Biochemist: The target is a bacterial 4-carboxymuconolactone decarboxylase: MSEQDRERGKARRTEVMGEPFVERAMRDLDGFSRPLQDWLNEHAWGSTWQRGGIDLKTRSLCTCAMLAALGRSTELKGHVRGALNNGATLVEIREVLLHSALYAGAPAAVEAFRSAREVIAELGLELPDDAS

The starting design is a 94-residue minibinder: MEENRRKLRRLIRKLEALLRNPGITPSARRTVERMIRSIQNFLNAYPGDDGEEASDLAHFFNHYLHRQTRRMPPEDLGLTAEELERRFGNPDAD

The predicted pose of the binder on its target:
């Protein structure tokens, strides 16, 4: 049961985050780190990420907003890539991060924009117009 | 990394072929041109043996852009759905 949930979770994690990043996260795990990765696959990716009440794009955008508010820059970069992978536009990501400033405060939003700009640069993407 | 760079260069050629398709709409043309520039920017930033992280990004980027192209309306590219899937359905094809 939990092994099946774990495998389903890993498959969804791969679908959202991209195969090479999941493979690297799972490579050469030791006894300290493996329980966390198993838990993430089983309980995070095997739970709400399996639900269809909102699509994967919407769920990724929500995740970006929450990680921005929490100041989790490394995780935010991964999920910005995930949101793009699920069909979010740079405009949608910009607007979600900008909206987070209202509730999480300007310093968190400034950091979140820096993280998103790093992903944009890493992928060679052109920045959107500011008219939207 | 050499293999992933080769795949990205192949993707550029596939996208350039779309620009020559007489049925492509002006909006789709602009989108495809942006994709080509983005690949060129990536390849310029990672010109060679840049390690595992760059290889992971190249793999991700190749798959991402194939997927984005497949999400475009085939008629805007001057293609049938079958032609679009044939050309962009397998990011790892040679």
């Amino acid at each position: 049961m939990s092994e099946q949930d774990r495998e389903r979770g890993k498959a969804r994690r791969t679908e959202v985050m991209g195969e090479p990043f999941v493979e690297r996260a799972m490579r050469d795990l030791d006894g300290f780190s493996r329980p966390l990765q198993d838990w993430l696959n089983e309980h995070a990716w095997g739970s709400t990420w399996q639900r269809g009440g909102i699509d994967l794009k919407t769920r990724s955008l929500c995740t970006c907003a929450m990680l921005a508010a929490l100041g989790r820059s490394t995780e935010l970069k991964g999920h910005v890539r995930g949101a793009l992978n699920n069909g979010a536009t740079l405009v949608e990501i910009r607007e979600v991060l900008l909206h987070s400033a209202l509730y999480a405060g300007a310093p968190a939003a400034v950091e979140a924009f820096r993280s998103a700009r790093e992903v944009i640069a890493e992928l060679g993407l052109e920045l959107p117009d500011d008219a939207s | 990394m050499e293999e992933n760079r080769r795949k990205l260069r192949r993707l550029i050629r596939k996208l350039e072929a779309l620009l020559r398709n007489p049925g492509i709409t002006p909006s789709a043309r602009r989108t495809v041109e942006r994709m080509i520039r983005s690949i060129q920017n990536f390849l310029n930033a990672y010109p060679g043996d840049d390690g595992e992280e760059a290889s992971d990004l190249a793999h991700f980027f190749n798959h991402y852009l194939h997927r984005q192209t497949r999400r475009m309306p085939p008629e805007d590219l001057g293609l049938t759905a079958e032609e679009l899937e044939r050309r962009f359905g397998n990011p790892d094809a040679d």

How does it sit?

Structural biologist: The structures and outcomes here all come from computation, so they are plausible but untested. The binder's second helix sets Arg37, Ser38 and Asn41 against the target loop of Gly124, Leu125 and Glu126. On its third helix, Glu52 and Asp56 pair with target Arg24, while Phe60, Phe61 and Tyr64 cover a patch that includes target Phe21, Leu84 and Leu123. Binder Arg67 and Arg71 hydrogen-bond to target Asn85.

Biochemist: What does Ser38Met do to the binder?

Structural biologist: It is predicted to bind worse than the start. Serine hydrogen-bonds to the backbone of target Gly124 and rests against Leu125. Methionine lacks the hydroxyl for that bond, though the mutant has no reliable pose to inspect.

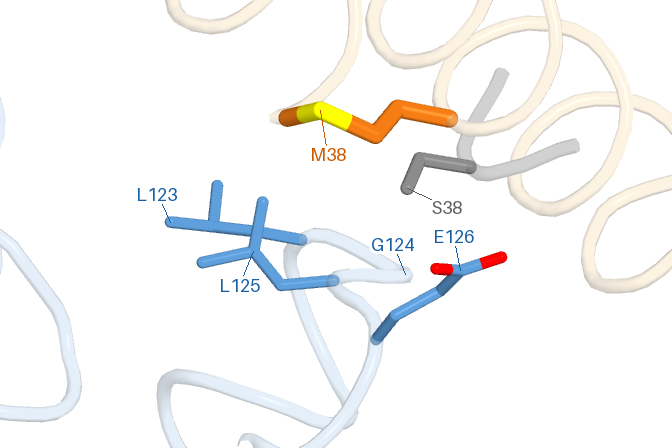
Ser38Met beside target Leu123, Gly124, Leu125 and Glu126, with the old side chain gray, the new one orange and target residues blue. In every panel, a dashed line is a polar contact in that particular model; a bond that most other predictions lack is treated as absent in the text.

Biochemist: And Asn41Tyr, a turn along that helix?

Structural biologist: That edit is predicted to diminish binding. Asparagine lies against target Gly124. A bulky ring may not fit so near the loop, but the mutant's placement is too uncertain to tell.

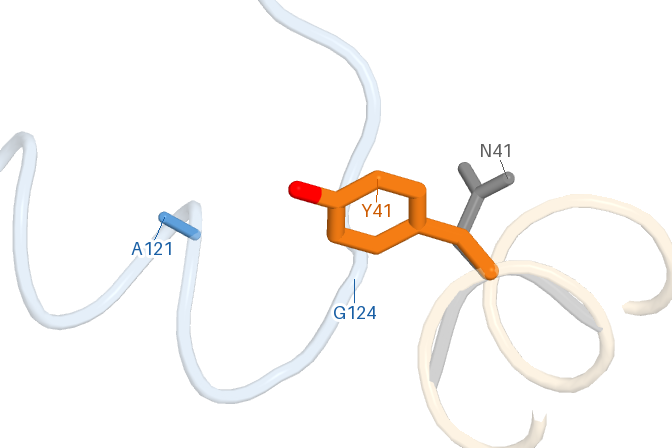
Asn41Tyr, overlaid on the earlier design's pose, near target Ala121 and Gly124.

Biochemist: What about Ser38Ile?

Structural biologist: The mutant is predicted to bind worse. A branched, nonpolar side chain cannot replace serine's hydrogen bond to target Gly124, and no dependable arrangement of the complex emerges.

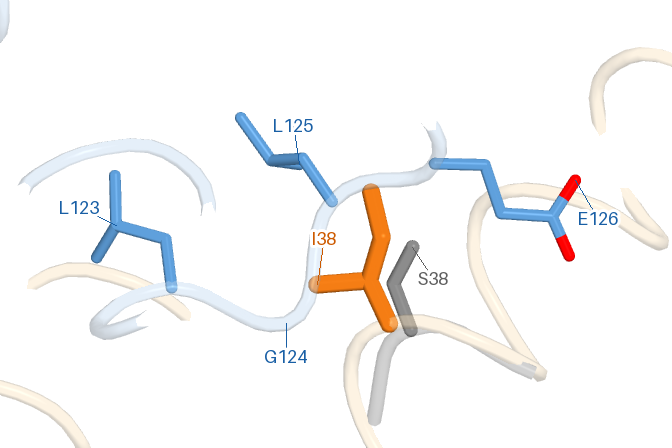
Ser38Ile, overlaid on the earlier design's pose, with target Leu123 through Glu126.

Biochemist: And Ser38Leu?

Structural biologist: It too is predicted to diminish binding, with the pose unresolved. Three larger hydrophobic residues fare alike despite the nearby target Leu125, suggesting that this spot needs serine's small size, its hydroxyl or both. The start remains the current lead.

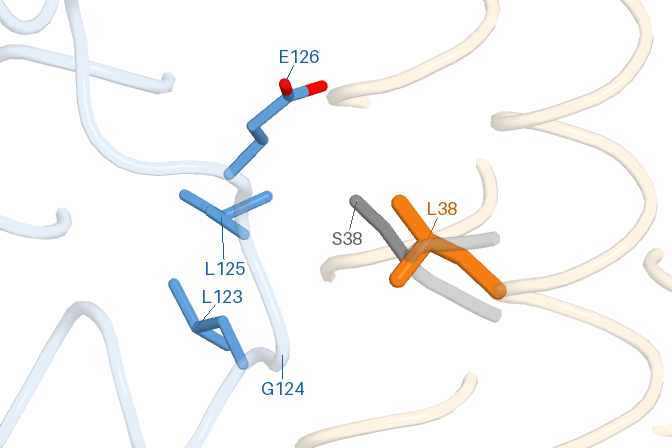
Ser38Leu alongside target Leu123 through Glu126.

Biochemist: On the third helix, what comes of Phe61Leu?

Structural biologist: It is predicted to bind far better and becomes the current lead. Phenylalanine presses against target Leu123 and Leu125, whereas leucine only grazes them. Reduced contact does not itself explain the gain. Perhaps the smaller side chain stays hydrophobic while letting its neighbours settle more comfortably.

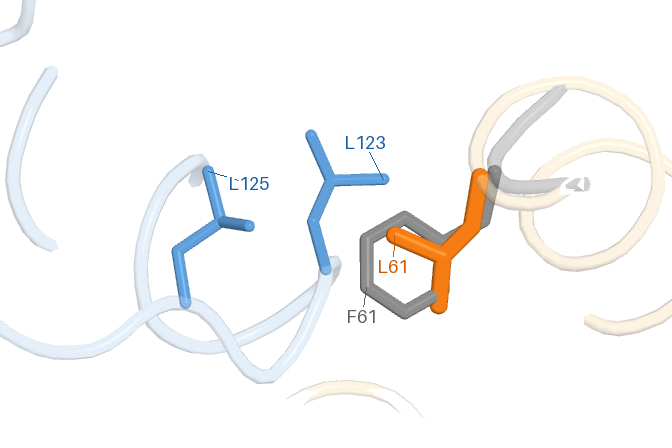
Phe61Leu with target Leu123 and Leu125.

Biochemist: With Leu61 in place, how does Phe60Arg fare?

Structural biologist: It is predicted to bind far worse. The ring sits among target Phe21, Arg81, Asn85 and Leu123. The mutant cannot be placed with confidence, but arginine would bring a positive charge into a largely nonpolar site beside target Arg81, which is probably costly.

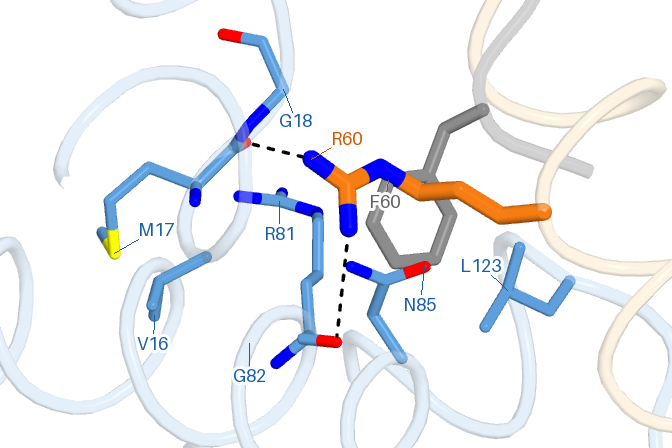
Phe60Arg amid target residues including Met17, Arg81, Asn85 and Leu123.

Biochemist: What happens with Glu52Trp?

Structural biologist: Predicted binding is about the same, so the edit is not kept. Tryptophan still leans on target Arg24 but gives up glutamate's salt bridge to target Arg27. Meanwhile, binder Glu53 is no longer close to the like-charged target Glu122, so the effects may cancel.

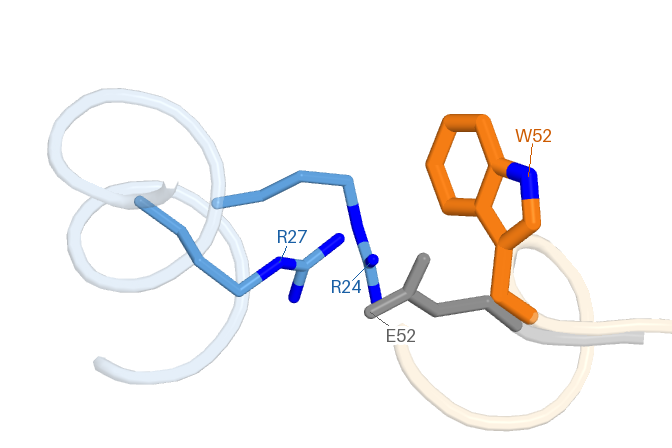
Glu52Trp near target Arg24 and Arg27.

Biochemist: And Arg67Lys, farther along the third helix?

Structural biologist: This edit is predicted to boost binding, and it joins Leu61 in the current lead. Both side chains are positive and both hydrogen-bond to target Asn85, so the contacts leave the gain unexplained. Lysine's smaller tip may simply fit more easily.

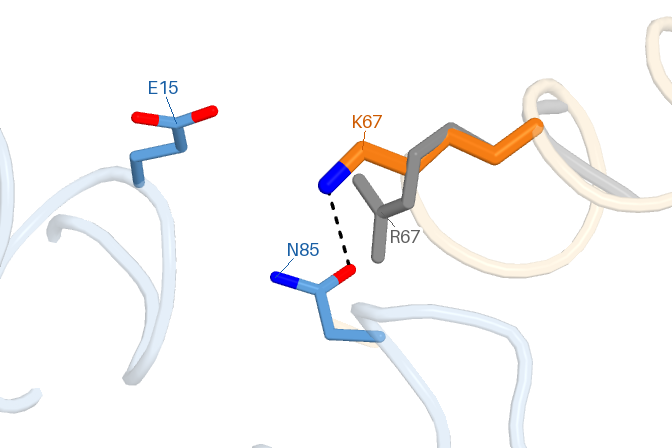
Arg67Lys with target Glu15 and Asn85.

Biochemist: What does His59Tyr change?

Structural biologist: The mutant is predicted to bind about as well as the current lead. Tyrosine keeps histidine's contact with target Pro20, and also touches and hydrogen-bonds to target Glu19. That bond may be worth little more than the bonds to water it replaces. His59 stays.

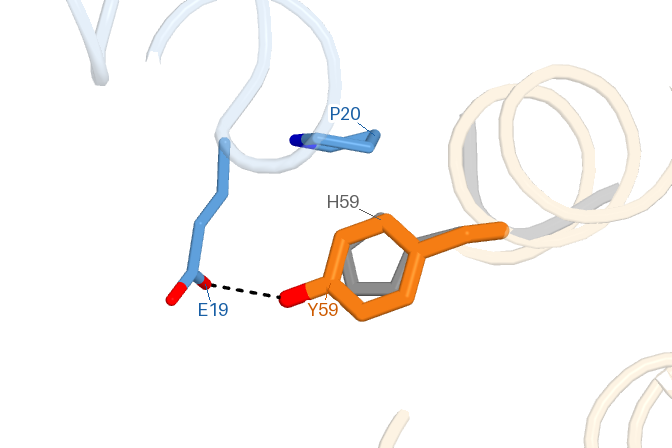
His59Tyr beside target Glu19 and Pro20.

Biochemist: How about Asp56Gln?

Structural biologist: It is predicted to diminish binding. Aspartate nestles against target Pro20 and Phe21 and forms a salt bridge with target Arg24. Neutral glutamine retains only the Pro20 contact, so the cost could lie in charge, fit or both.

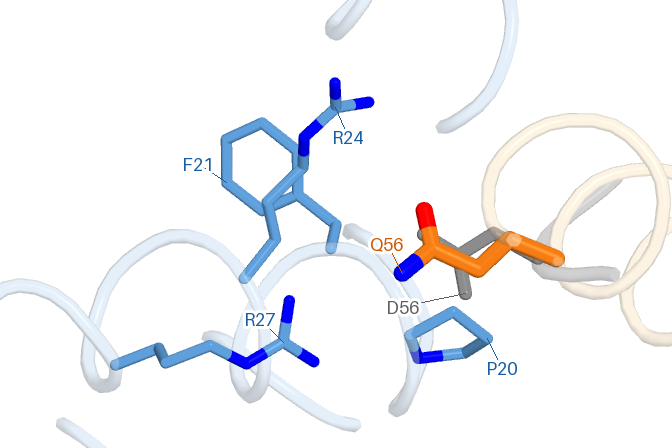
Asp56Gln with target Pro20, Phe21, Arg24 and Arg27.

Biochemist: And Asp56Glu?

Structural biologist: That mutant is also predicted to bind worse. Glutamate keeps the bridge to target Arg24 and the contact with Pro20, yet loses target Phe21. Both replacements are one carbon longer than aspartate, which suggests that length matters and charge alone is insufficient. Asp56 stays.

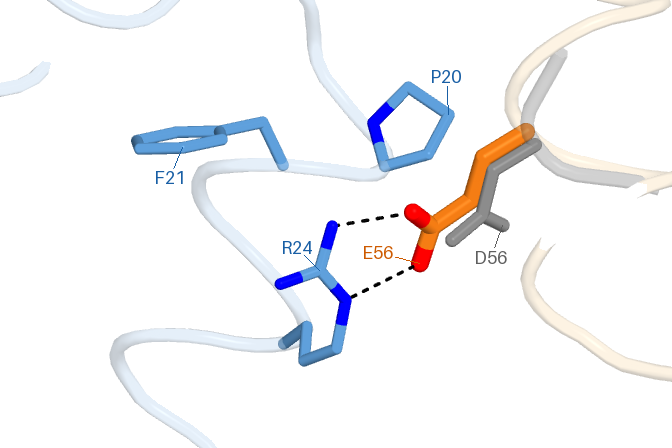
Asp56Glu with target Pro20, Phe21 and Arg24.

Biochemist: What is the effect of Phe60Ile?

Structural biologist: It is predicted to diminish binding sharply. Isoleucine still meets target Arg81, Asn85 and Leu123 but misses Phe21. Binder Lys67 and Arg71 lose their hydrogen bonds to target Asn85, and Arg71 approaches the like-charged target Lys57. New contacts, from binder Leu61 to target Leu125 and binder Lys67 to target Asn86, apparently do not compensate. Together with the arginine mutant, this suggests the site needs the ring's shape and reach as well as its nonpolar surface.

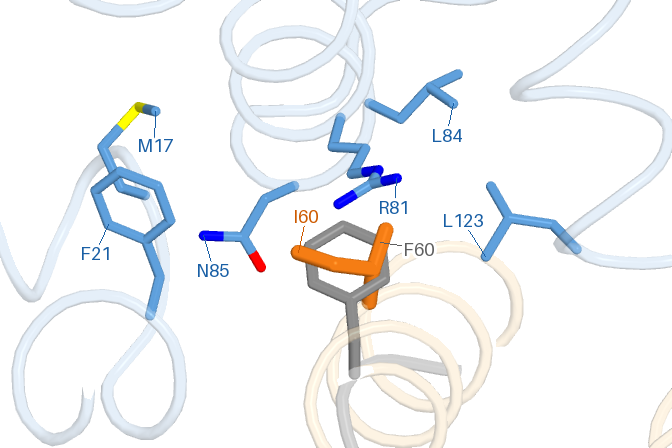
Phe60Ile among target Met17, Phe21, Arg81, Leu84, Asn85 and Leu123.

Biochemist: A turn along, what about Tyr64Val?

Structural biologist: It is predicted to bind worse. Tyrosine rests on target Leu84, while valine touches target Asn85 instead. Binder Ser38 and Asn41 gain hydrogen bonds to target Glu126, and binder Leu57 meets target Phe21, without making up the difference. Valine may be too short to reach Leu84, and its branching near the backbone suits helices poorly.

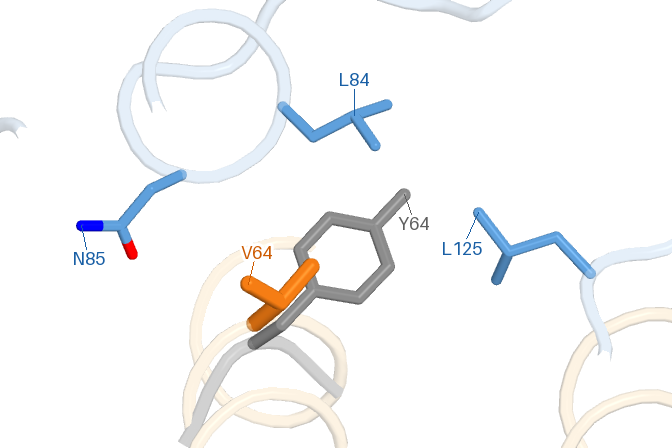
Tyr64Val near target Leu84, Asn85 and Leu125.

Biochemist: And Arg87Met, on the fourth helix?

Structural biologist: Binding is predicted to be essentially unchanged. Neither side chain has a lasting contact with the target. Binder Arg71 picks up a contact with target Gly87, to no evident benefit, and the current lead keeps Arg87.

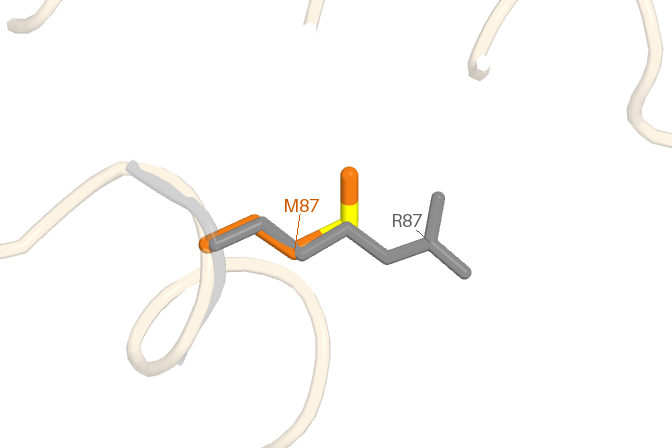
Arg87Met, with no target residue near enough to be drawn.

Biochemist: How does Tyr64Met fare?

Structural biologist: It is predicted to bind better and is carried into the current lead. Methionine preserves the contact with target Leu84, while binder Phe60 now meets target Gly18 and binder Arg71 meets target Gly87. A flexible nonpolar chain plausibly offers the reach valine lacks with less bulk than tyrosine.

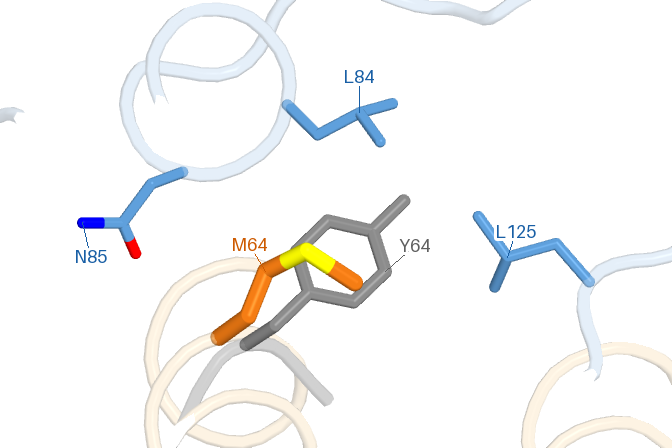
Tyr64Met near target Leu84, Asn85 and Leu125.

Biochemist: What does His59Glu do?

Structural biologist: It is predicted to bind about equally well and is not kept. Glutamate still touches target Pro20 but sits near the negative target Glu19, and binder Lys67 loses its hydrogen bond to target Asn85. Both changes look unfavourable, so the contacts do not explain the tolerance.

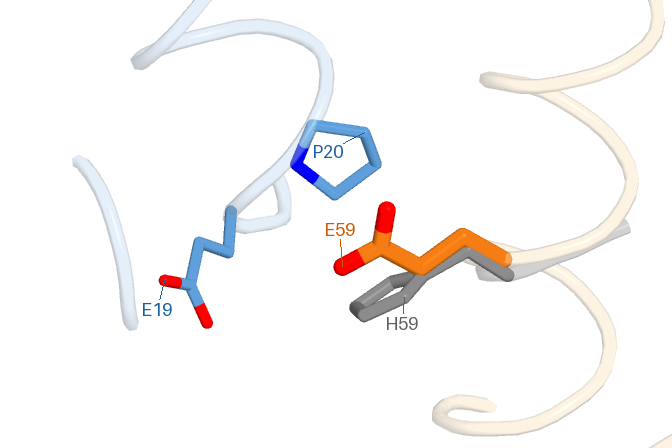
His59Glu beside target Glu19 and Pro20.

Biochemist: Which design ranks highest overall?

Structural biologist: Phe61Leu/Tyr64Met/Arg67Lys, which is predicted to bind far better than the start, with a confidently modelled interface. Its sequence is: MEENRRKLRRLIRKLEALLRNPGITPSARRTVERMIRSIQNFLNAYPGDDGEEASDLAHFLNHMLHKQTRRMPPEDLGLTAEELERRFGNPDAD

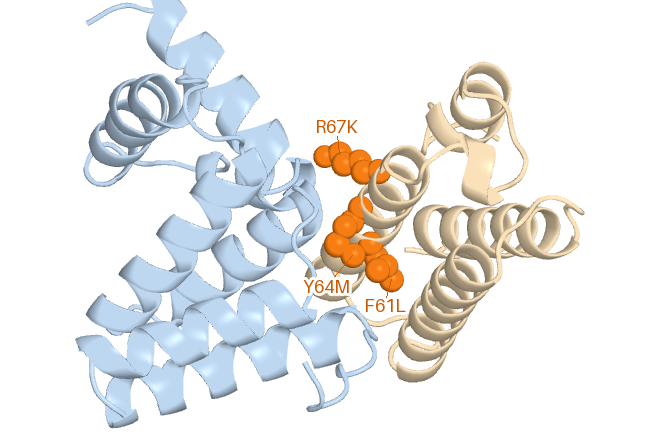
The whole final complex, target pale blue and binder pale orange, with the Phe61Leu/Tyr64Met/Arg67Lys side chains as orange spheres.

Biochemist: So what does this target want from a binder?

Structural biologist: The predictions favor a hydrophobic centre with closely matched shapes: phenylalanine at binder position 60 reaching target Phe21, the smaller leucine at 61 beside target Leu123, and flexible methionine at 64 on target Leu84. Around it, they favor short polar side chains, with Ser38 and Asn41 at the backbone of target Gly124 and Asp56 paired with target Arg24. Lysine is preferred to arginine at 67, facing target Asn85.

Binder positions 52, 59 and 87 tolerate the replacements tried, without predicted gain. The things to avoid are large hydrophobic residues at 38, tyrosine at 41, a longer side chain at 56, valine at 64 and, above all, giving up the ring at 60.